User: How can a nanobody cover a site that mixes greasy side chains with polar and charged groups, when burying those groups costs them their hydrogen bonds to water? The site is on an IPExxxVDY family protein from Flavobacteriaceae.

Target sequence: MRTFKLDFDDFLDDDFELLAIHTTLESYHLAYFMNLTFDIQFKKSELIQDFDFYEFNDEKNKSLWNLVANKGVQEQADTLEEQSTLFFEAKSNRVYLLPEYKKVDYLVKIEHNTYNTQNLISKMNTIPQIITTFVIDVPTLKSKNNLIFY

Starting nanobody: QVQLQESGGGLVAAGGSLRLSCAASGNISNVVMYGWYRQAPGKERELVASIHSDGSTNYADSVKGRFTISRDNAKNTVYLAMASLKPEDTAVYYCAAFARSEGWTSPEDFDITDYWGQGTQVTVSS

Co-folded model of the target and the binder:
């Protein structure tokens, strides 16, 4: 019997891979190419406010794929002080899903991943306009809770 | 910090072949991807072929099976071998390199800088 003194991290499915992607592709285009490359069916979802978000529930393999833009636009969640709010609106009104990875364009989370990690990266690199793909070491992430999509 | 010089462009008859070269110099150890791009008059610049540091390659559908990207690490040169050329392949071809920043010490500070050559004209006559 697991104890509830443990935080929500003990209830998170920690059997997932997290890929970081640097690319010039728009989110819909990346989703389209990933659907072709991995034979999956990403569908756009509004579950995550401020960020382009796609999901594919692979029921055959019991795997869940999420594609999310790391850079988003926030209008009402600019909760900084009034002067800071004005500066954000003047600058870009930009938010990040993983702020420690500001230069990453997209994140791919694959729960119960059936691919070898090396094969994942190699297949990603066959997609047009992918500049680089790398694995993020999730246990070291400070913003880990931002990866809870439900 | 990365310098790129293309060569090998020119006029070629349809069905012919041409090989482009891109000599890379400077701080190239941080390059994660080299790409050949092309821009035809009135069109956006498009990726033609890419080669990643792990050796993976990618091709635009329009050139797949006709073009081959390769790299000679000893000469720091990326090649685009173009065969079965068509008039629609007429464009200025650019070499690009995408490099991690020199100060990058962890994935958390990951930053990519793009470098471009001056371009070389390829013209395919019918």
């Amino acid at each position: 019997m697991r104890t509830f003194k443990l935080d929500f991290d003990d209830f998170l499915d920690d059997d997932f891979e997290l890929l970081a992607i640097h690319t010039t592709l728009e989110s819909y285009h990346l989703a389209y190419f990933m659907n072709l490359t991995f034979d999956i069916q990403f569908k756009k979802s509004e579950l995550i406010q401020d960020f382009d978000f796609y999901e594919f529930n692979d029921e055959k393999n019991k795997s869940l794929w999420n594609l999310v833009a790391n850079k988003g636009v926030q209008e009402q969640a600019d909760t900084l002080e009034e002067q800071s709010t004005l500066f954000f609106e003047a600058k870009s009104n930009r938010v990040y899903l993983l702020p420690e990875y500001k230069k990453v364009d997209y994140l791919v989370k694959i729960e119960h991943n059936t691919y070898n990690t090396q094969n994942l990266i190699s297949k990603m690199n066959t997609i047009p306009q992918i500049i680089t793909t790398f694995v993020i070491d999730v246990p070291t992430l400070k913003s880990k809770n931002n990866l809870i999509f439900y | 910090q990365v310098q790129l010089q293309e060569s090998g462009g020119g006029l070629v008859a349809a069905g012919g072949s041409l090989r482009l070269s891109c000599a890379a110099s400077g701080n190239i150890s941080n390059v994660v991807m080299y790409g050949w791009y092309r821009q035809a008059p009135g069109k956006e610049r498009e990726l033609v072929a890419s080669i990643h540091s792990d050796g993976s390659t990618n091709y635009a559908d329009s050139v797949k099976g006709r073009f081959t990207i390769s790299r000679d690490n000893a000469k720091n040169t990326v090649y685009l071998a173009m065969a079965s050329l068509k008039p629609e392949d007429t464009a200025v071809y650019y070499c690009a390199a995408f490099a991690r920043s020199e100060g990058w010490t962890s994935p958390e500070d990951f930053d990519i800088t793009d470098y471009w050559g001056q371009g070389t004209q390829v013209t395919v006559s019918s």

Expert: It needs nonpolar surface against the greasy parts and partners for the polar ones. Here the target offers a strand bearing Ile131, Thr132 and Phe134, a helix bearing Asn125 and Thr126, and a loop bearing Tyr101 and Lys103. All structures and binding effects discussed are computed predictions, not measurements. Numbering runs sequentially along each chain, without an antibody scheme.

User: With the starting nanobody as the current lead, what do H52N, P107V and E108L do?

Expert: They are expected to reduce affinity. In the lead, His52 of CDR2 rests on the target's Asn125 and hydrogen-bonds to the backbone of Ile130 and Ile131. In CDR3, Pro107 lies against target Tyr101, while Glu108 grazes Glu100 and Tyr101. The mutant has no reliable placement, so its contacts are unknown, but a shorter asparagine might not reach that backbone.

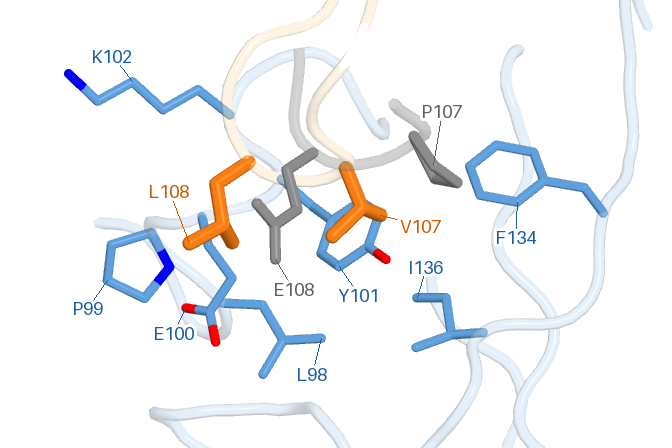
E108L and P107V overlaid on the lead's pose near target Glu100, Tyr101 and Phe134, with old side chains gray, new ones orange and target residues blue. The close-ups each come from a single predicted structure, whose polar contacts are dashed; the description keeps to bonds found in a majority of the models.

User: What about S56L with D111K?

Expert: Predicted binding is weaker, with no dependable pose. The binder's Ser56, in CDR2, only brushes target Ser122 and Asn125, while its Asp111, in CDR3, sits against Lys103. Lysine facing lysine could repel, and leucine may suit the polar helix poorly.

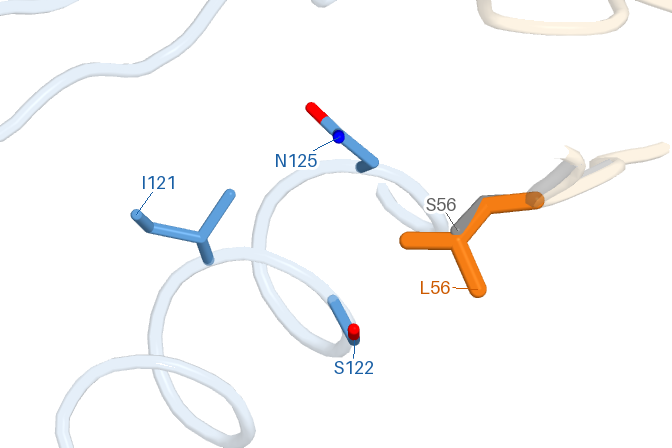
S56L overlaid on the lead's pose beside target Ile121, Ser122 and Asn125.

User: And F98L, F110Y and D111E?

Expert: This mutant underperforms in silico and docks uncertainly. In the lead's CDR3, Phe98 covers target Ile131, and Phe110 covers Thr132 and Phe134. Losing a ring, adding a hydroxyl and lengthening an acid all at once leaves the cause unresolved.

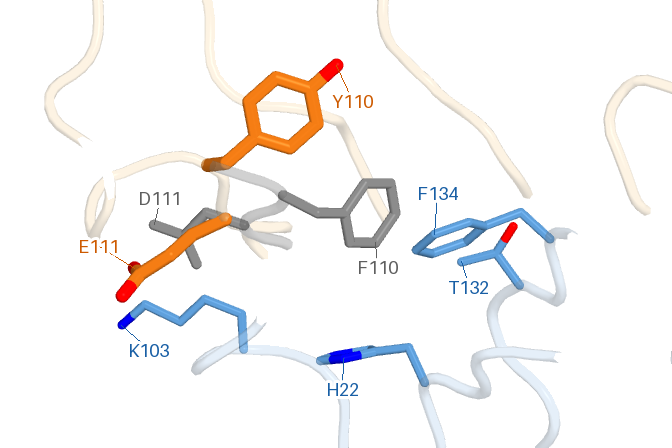
F110Y and D111E overlaid on the lead's pose near target His22, Lys103, Thr132 and Phe134.

User: How does P107F with D111T fare?

Expert: The pair is predicted to weaken binding, and no convincing complex emerges. Phenylalanine replaces a compact, loop-stiffening proline beside target Tyr101, while threonine removes the negative charge near Lys103. Either could matter.

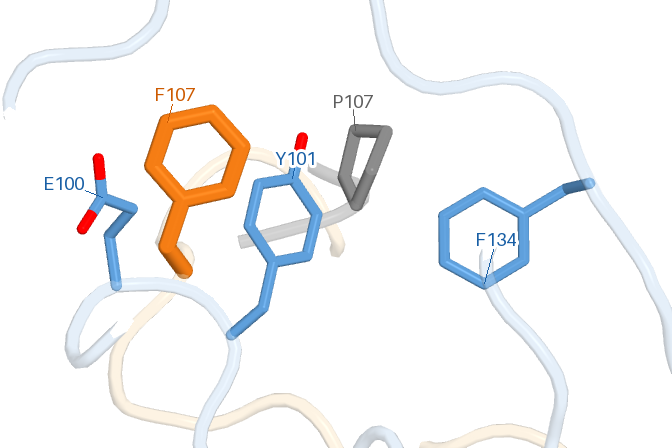
P107F overlaid on the lead's pose near target Glu100, Tyr101 and Phe134.

User: What happens with H52R and R100L?

Expert: Affinity is expected to fall, and the orientation becomes uncertain. The binder's Arg100, in CDR3, has no persistent contact to lose. That casts suspicion on position 52, where a long arginine may not reproduce histidine's bonding to the target backbone.

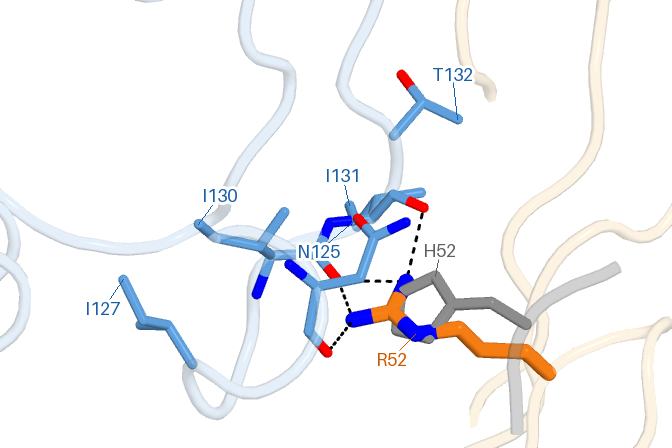
H52R among target Asn125, Ile130, Ile131 and Thr132.

User: Take M33W, P107Y and I112N.

Expert: Predicted binding is weaker, and the model cannot place the mutant reliably. In the lead, Met33 of CDR1 touches target Ile131, and Ile112 of CDR3 touches His22 and Thr132. Asparagine gives up nonpolar surface, while the new rings could crowd Ile131 and Tyr101.

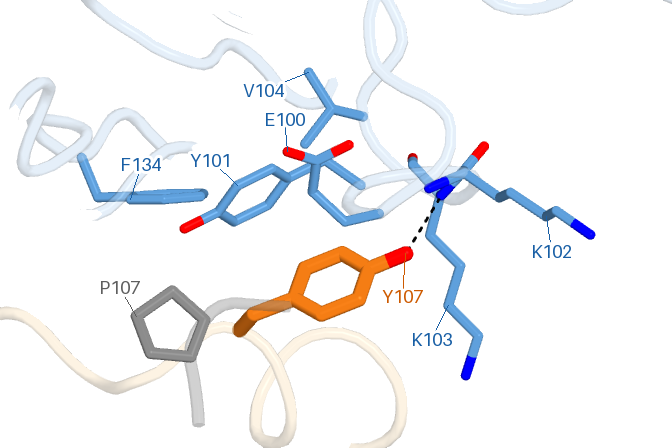
P107Y near target Glu100, Tyr101, Lys103 and Phe134.

User: What do V32T, M33V and H52S do?

Expert: They underperform in silico, leaving the pose in doubt. The binder's Val32, which meets target Thr132, turns polar, while Met33 and His52 both shrink beside Ile131. The strand may be left poorly covered.

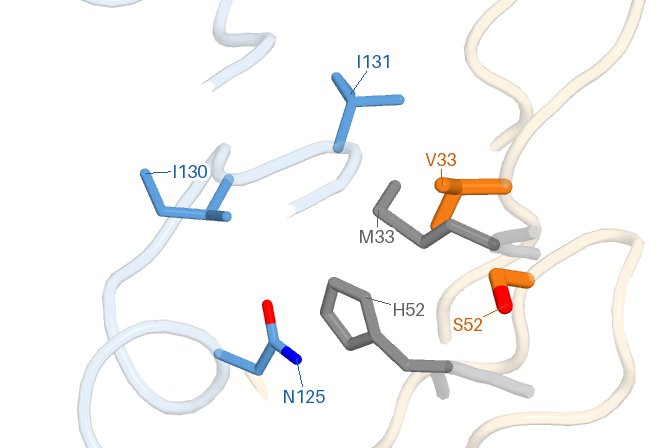
H52S and M33V near target Asn125, Ile130 and Ile131.

User: And H52K with N58W?

Expert: These are expected to reduce affinity, and no trustworthy pose results. The lead's Asn58, in CDR2, hydrogen-bonds to the backbone of target Thr126 and lies against Thr126 and Pro128. With His52 also replaced, both side chains that bond to the target backbone are gone, a plausible cause.

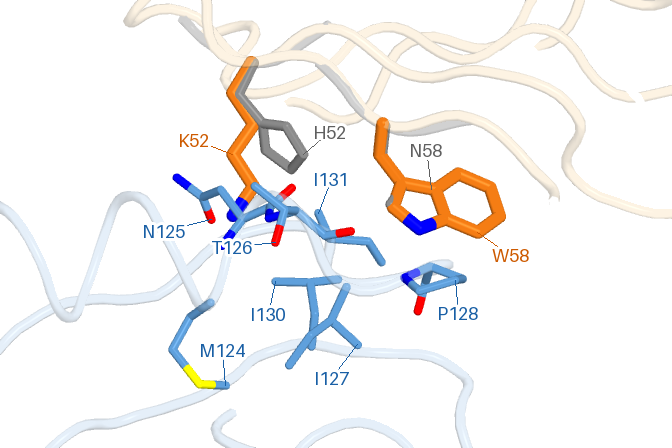
H52K and N58W overlaid on the lead's pose near target Asn125, Thr126, Pro128 and Ile131.

User: How about S56D, T57V and P107I?

Expert: The combination is predicted to weaken binding, with no settled docking. The binder's Ser56 and Thr57 only skim the target helix, so their contacts explain little. A new charge there could be costly, as could losing proline's rigidity beside target Tyr101.

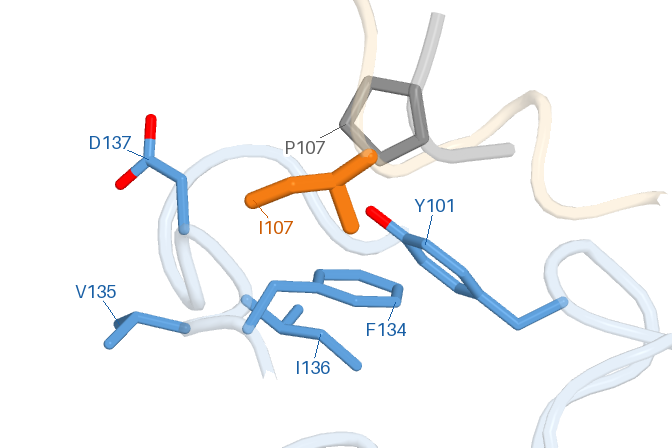
P107I overlaid on the lead's pose near target Tyr101, Phe134 and Ile136.

User: What comes of H52F and I112F?

Expert: Predicted binding is weaker, and the placement is unreliable. Phenylalanine keeps a ring at binder position 52 but cannot hydrogen-bond to the target strand. At 112, it may be too bulky beside target His22 and Thr132.

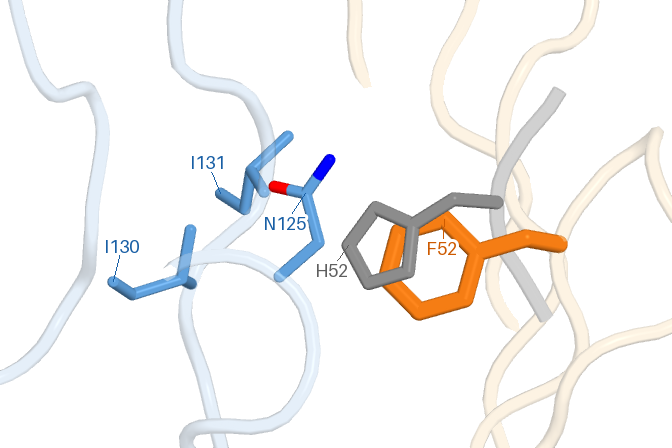
H52F beside target Asn125, Ile130 and Ile131.

User: Consider F98K, E108R and I112Q.

Expert: This mutant underperforms in silico and finds no clear pose. The binder trades hydrophobic side chains for charged or polar ones against target Ile131, His22 and Thr132, which could undermine packing. The charge reversal near target Glu100 cannot be judged separately.

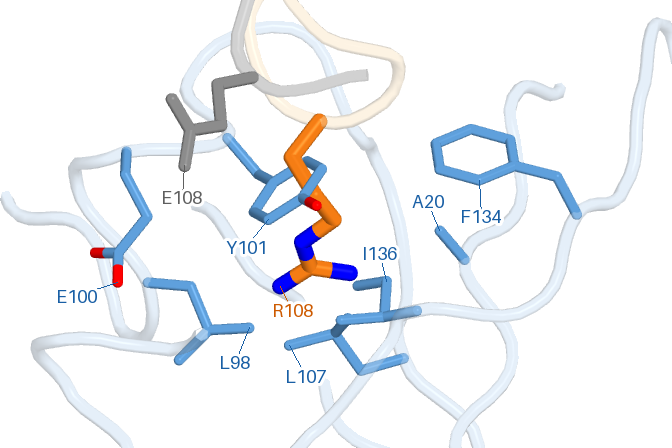
E108R overlaid on the lead's pose near target Glu100, Tyr101, Phe134 and Ile136.

User: What about N58E and D111Q?

Expert: Affinity is expected to drop, and the binding geometry is unresolved. Unlike asparagine, charged glutamate cannot donate a hydrogen bond, which may matter at the backbone of target Thr126. Glutamine also removes the charge facing target Lys103.

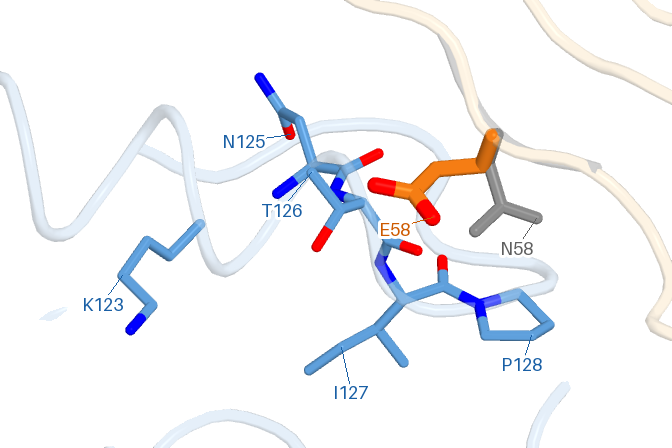
N58E overlaid on the lead's pose near target Asn125, Thr126 and Pro128.

User: And D54K with S56R?

Expert: They are predicted to weaken binding, with no credible pose. The lead's Asp54, in CDR2, hydrogen-bonds to target Asn125. Two long, positive side chains probably disrupt that close polar fit.

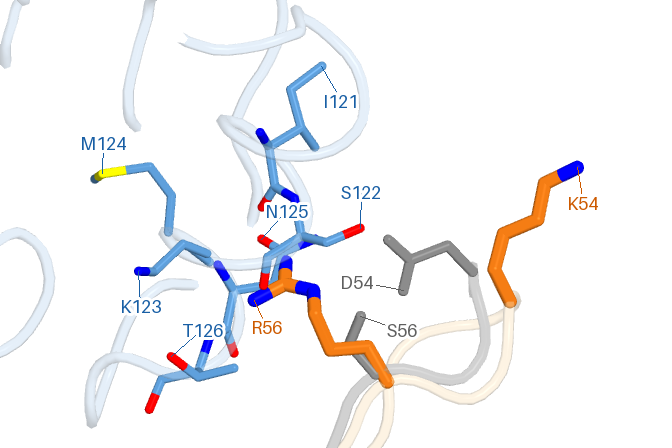
D54K and S56R overlaid on the lead's pose near target Ser122, Lys123, Asn125 and Thr126.

User: What do S56T and D109E do?

Expert: They are expected to enhance affinity, and this mutant becomes the current lead. Where the binder's Ser56 merely brushed the helix, Thr56 nestles against target Asn125 and Thr126. Threonine adds a methyl group while keeping the hydroxyl, perhaps filling a gap that leucine, aspartate and arginine suit less well. Binder position 109, in CDR3, makes no lasting contact before or after, though an indirect contribution remains possible.

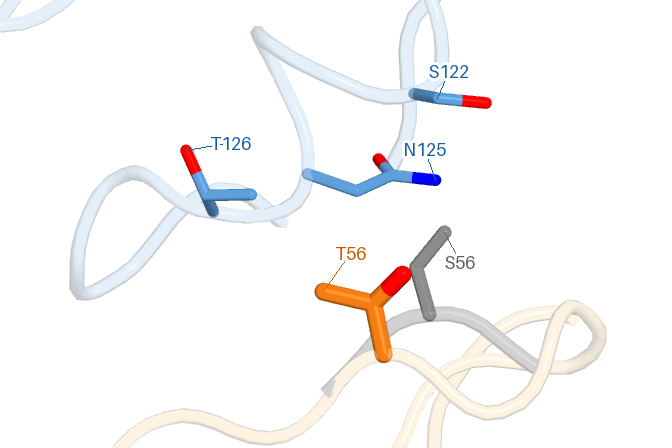
S56T beside target Ser122, Asn125 and Thr126.

User: On that lead, how do F98Y, W104S and F110Y fare?

Expert: Predicted binding is stronger, so all three are carried forward. The binder's Tyr98 keeps the contact with target Ile131. Tyr110 leaves Thr132 but keeps Phe134 and reaches Tyr101, Lys103 and Val104, a mixed patch that may suit a ring with a polar tip. Binder position 104 has no stable contact either way. Elsewhere, the binder's Asp54 gains a hydrogen bond to Ser122, its Arg100 meets Phe134, and its Pro107 meets Glu100.

F110Y also appeared in a mutant that underperformed, so its companions or the background evidently matter, and it cannot take sole credit.

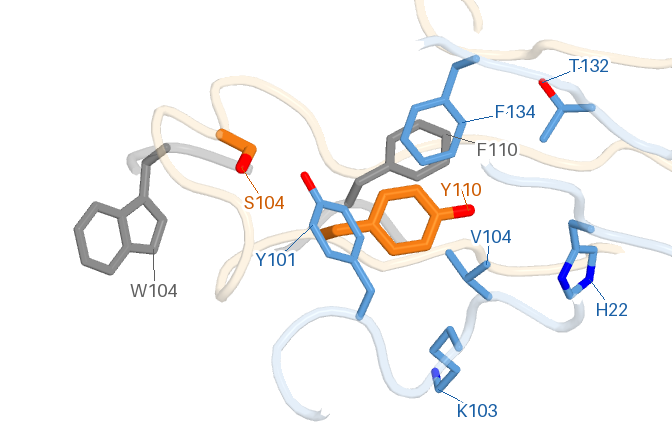
F110Y and W104S, with target His22, Tyr101, Lys103, Val104, Thr132 and Phe134.

User: What about E108S and D114E?

Expert: This mutant outperforms the current lead in silico and replaces it. In that lead, the binder's Glu108 lies against target Glu100 and forms a salt bridge with Lys142, whereas Ser108 only grazes Tyr101. Binder position 114 stays without a steady contact. The binder's Pro107 loses its packing on Glu100 and Tyr101, and its Asp111 loses a salt bridge to Lys103.

In exchange, the binder's Tyr110 packs against Ile136, hydrogen-bonds to the backbone of Asp137, and uses its own backbone to bond with His22. A small serine may let CDR3 resettle and avoid pressing acid against acid, though the two mutations are not separated.

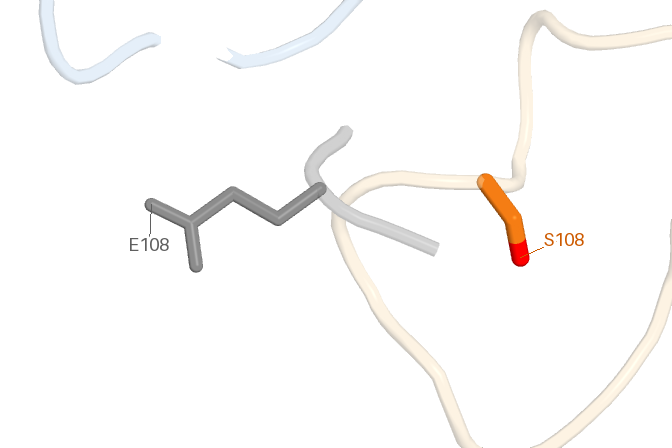
E108S, with the previous binder overlaid on the new pose and no target residue close enough to draw.

User: Which design is best overall?

Expert: The current lead, carrying S56T, F98Y, W104S, E108S, D109E, F110Y and D114E. Its predicted binding is far stronger than the starting nanobody's, although the modelled interface is only moderately confident.

Final sequence: QVQLQESGGGLVAAGGSLRLSCAASGNISNVVMYGWYRQAPGKERELVASIHSDGTTNYADSVKGRFTISRDNAKNTVYLAMASLKPEDTAVYYCAAYARSEGSTSPSEYDITEYWGQGTQVTVSS

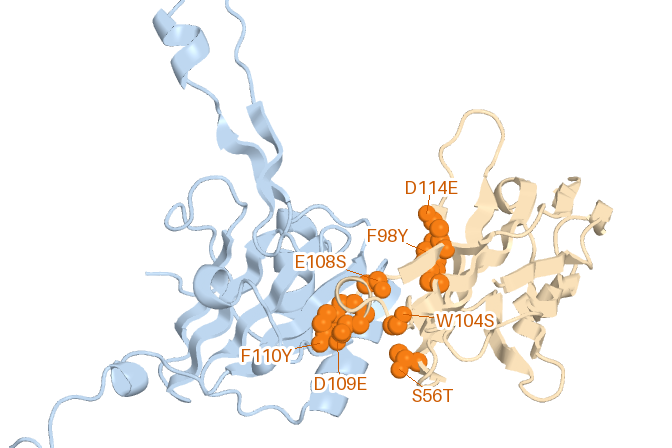
The final complex, with the target pale blue, the binder pale orange and side chains that differ from the start as orange spheres.

User: So what does this target want from a binder?

Expert: The predictions favor nonpolar cover for the strand around target Ile131, Thr132 and Phe134, supplied by the binder's Val32, Met33, Tyr98 and Ile112. Arg100 also leans on Phe134, and framework Leu47 meets Gln129. At binder position 110 they favor a tyrosine that packs among Tyr101, Phe134 and Ile136 while hydrogen-bonding, with a small serine at 108 and Asp111 near target Lys103.

In CDR2 they favor compact polar side chains: His52 bonding to the backbone of target Ile130 and Ile131, Asp54 to Asn125 and Asn58 to the backbone of Thr126, with Thr56 packed against the helix.

They disfavor mutants that replace His52, Asn58, Pro107, Asp111 or Ile112, put bulk or charge at 56, or drop the aromatic ring at 98. Because every mutant combines mutations, these are patterns across designs, and no single position's effect is isolated.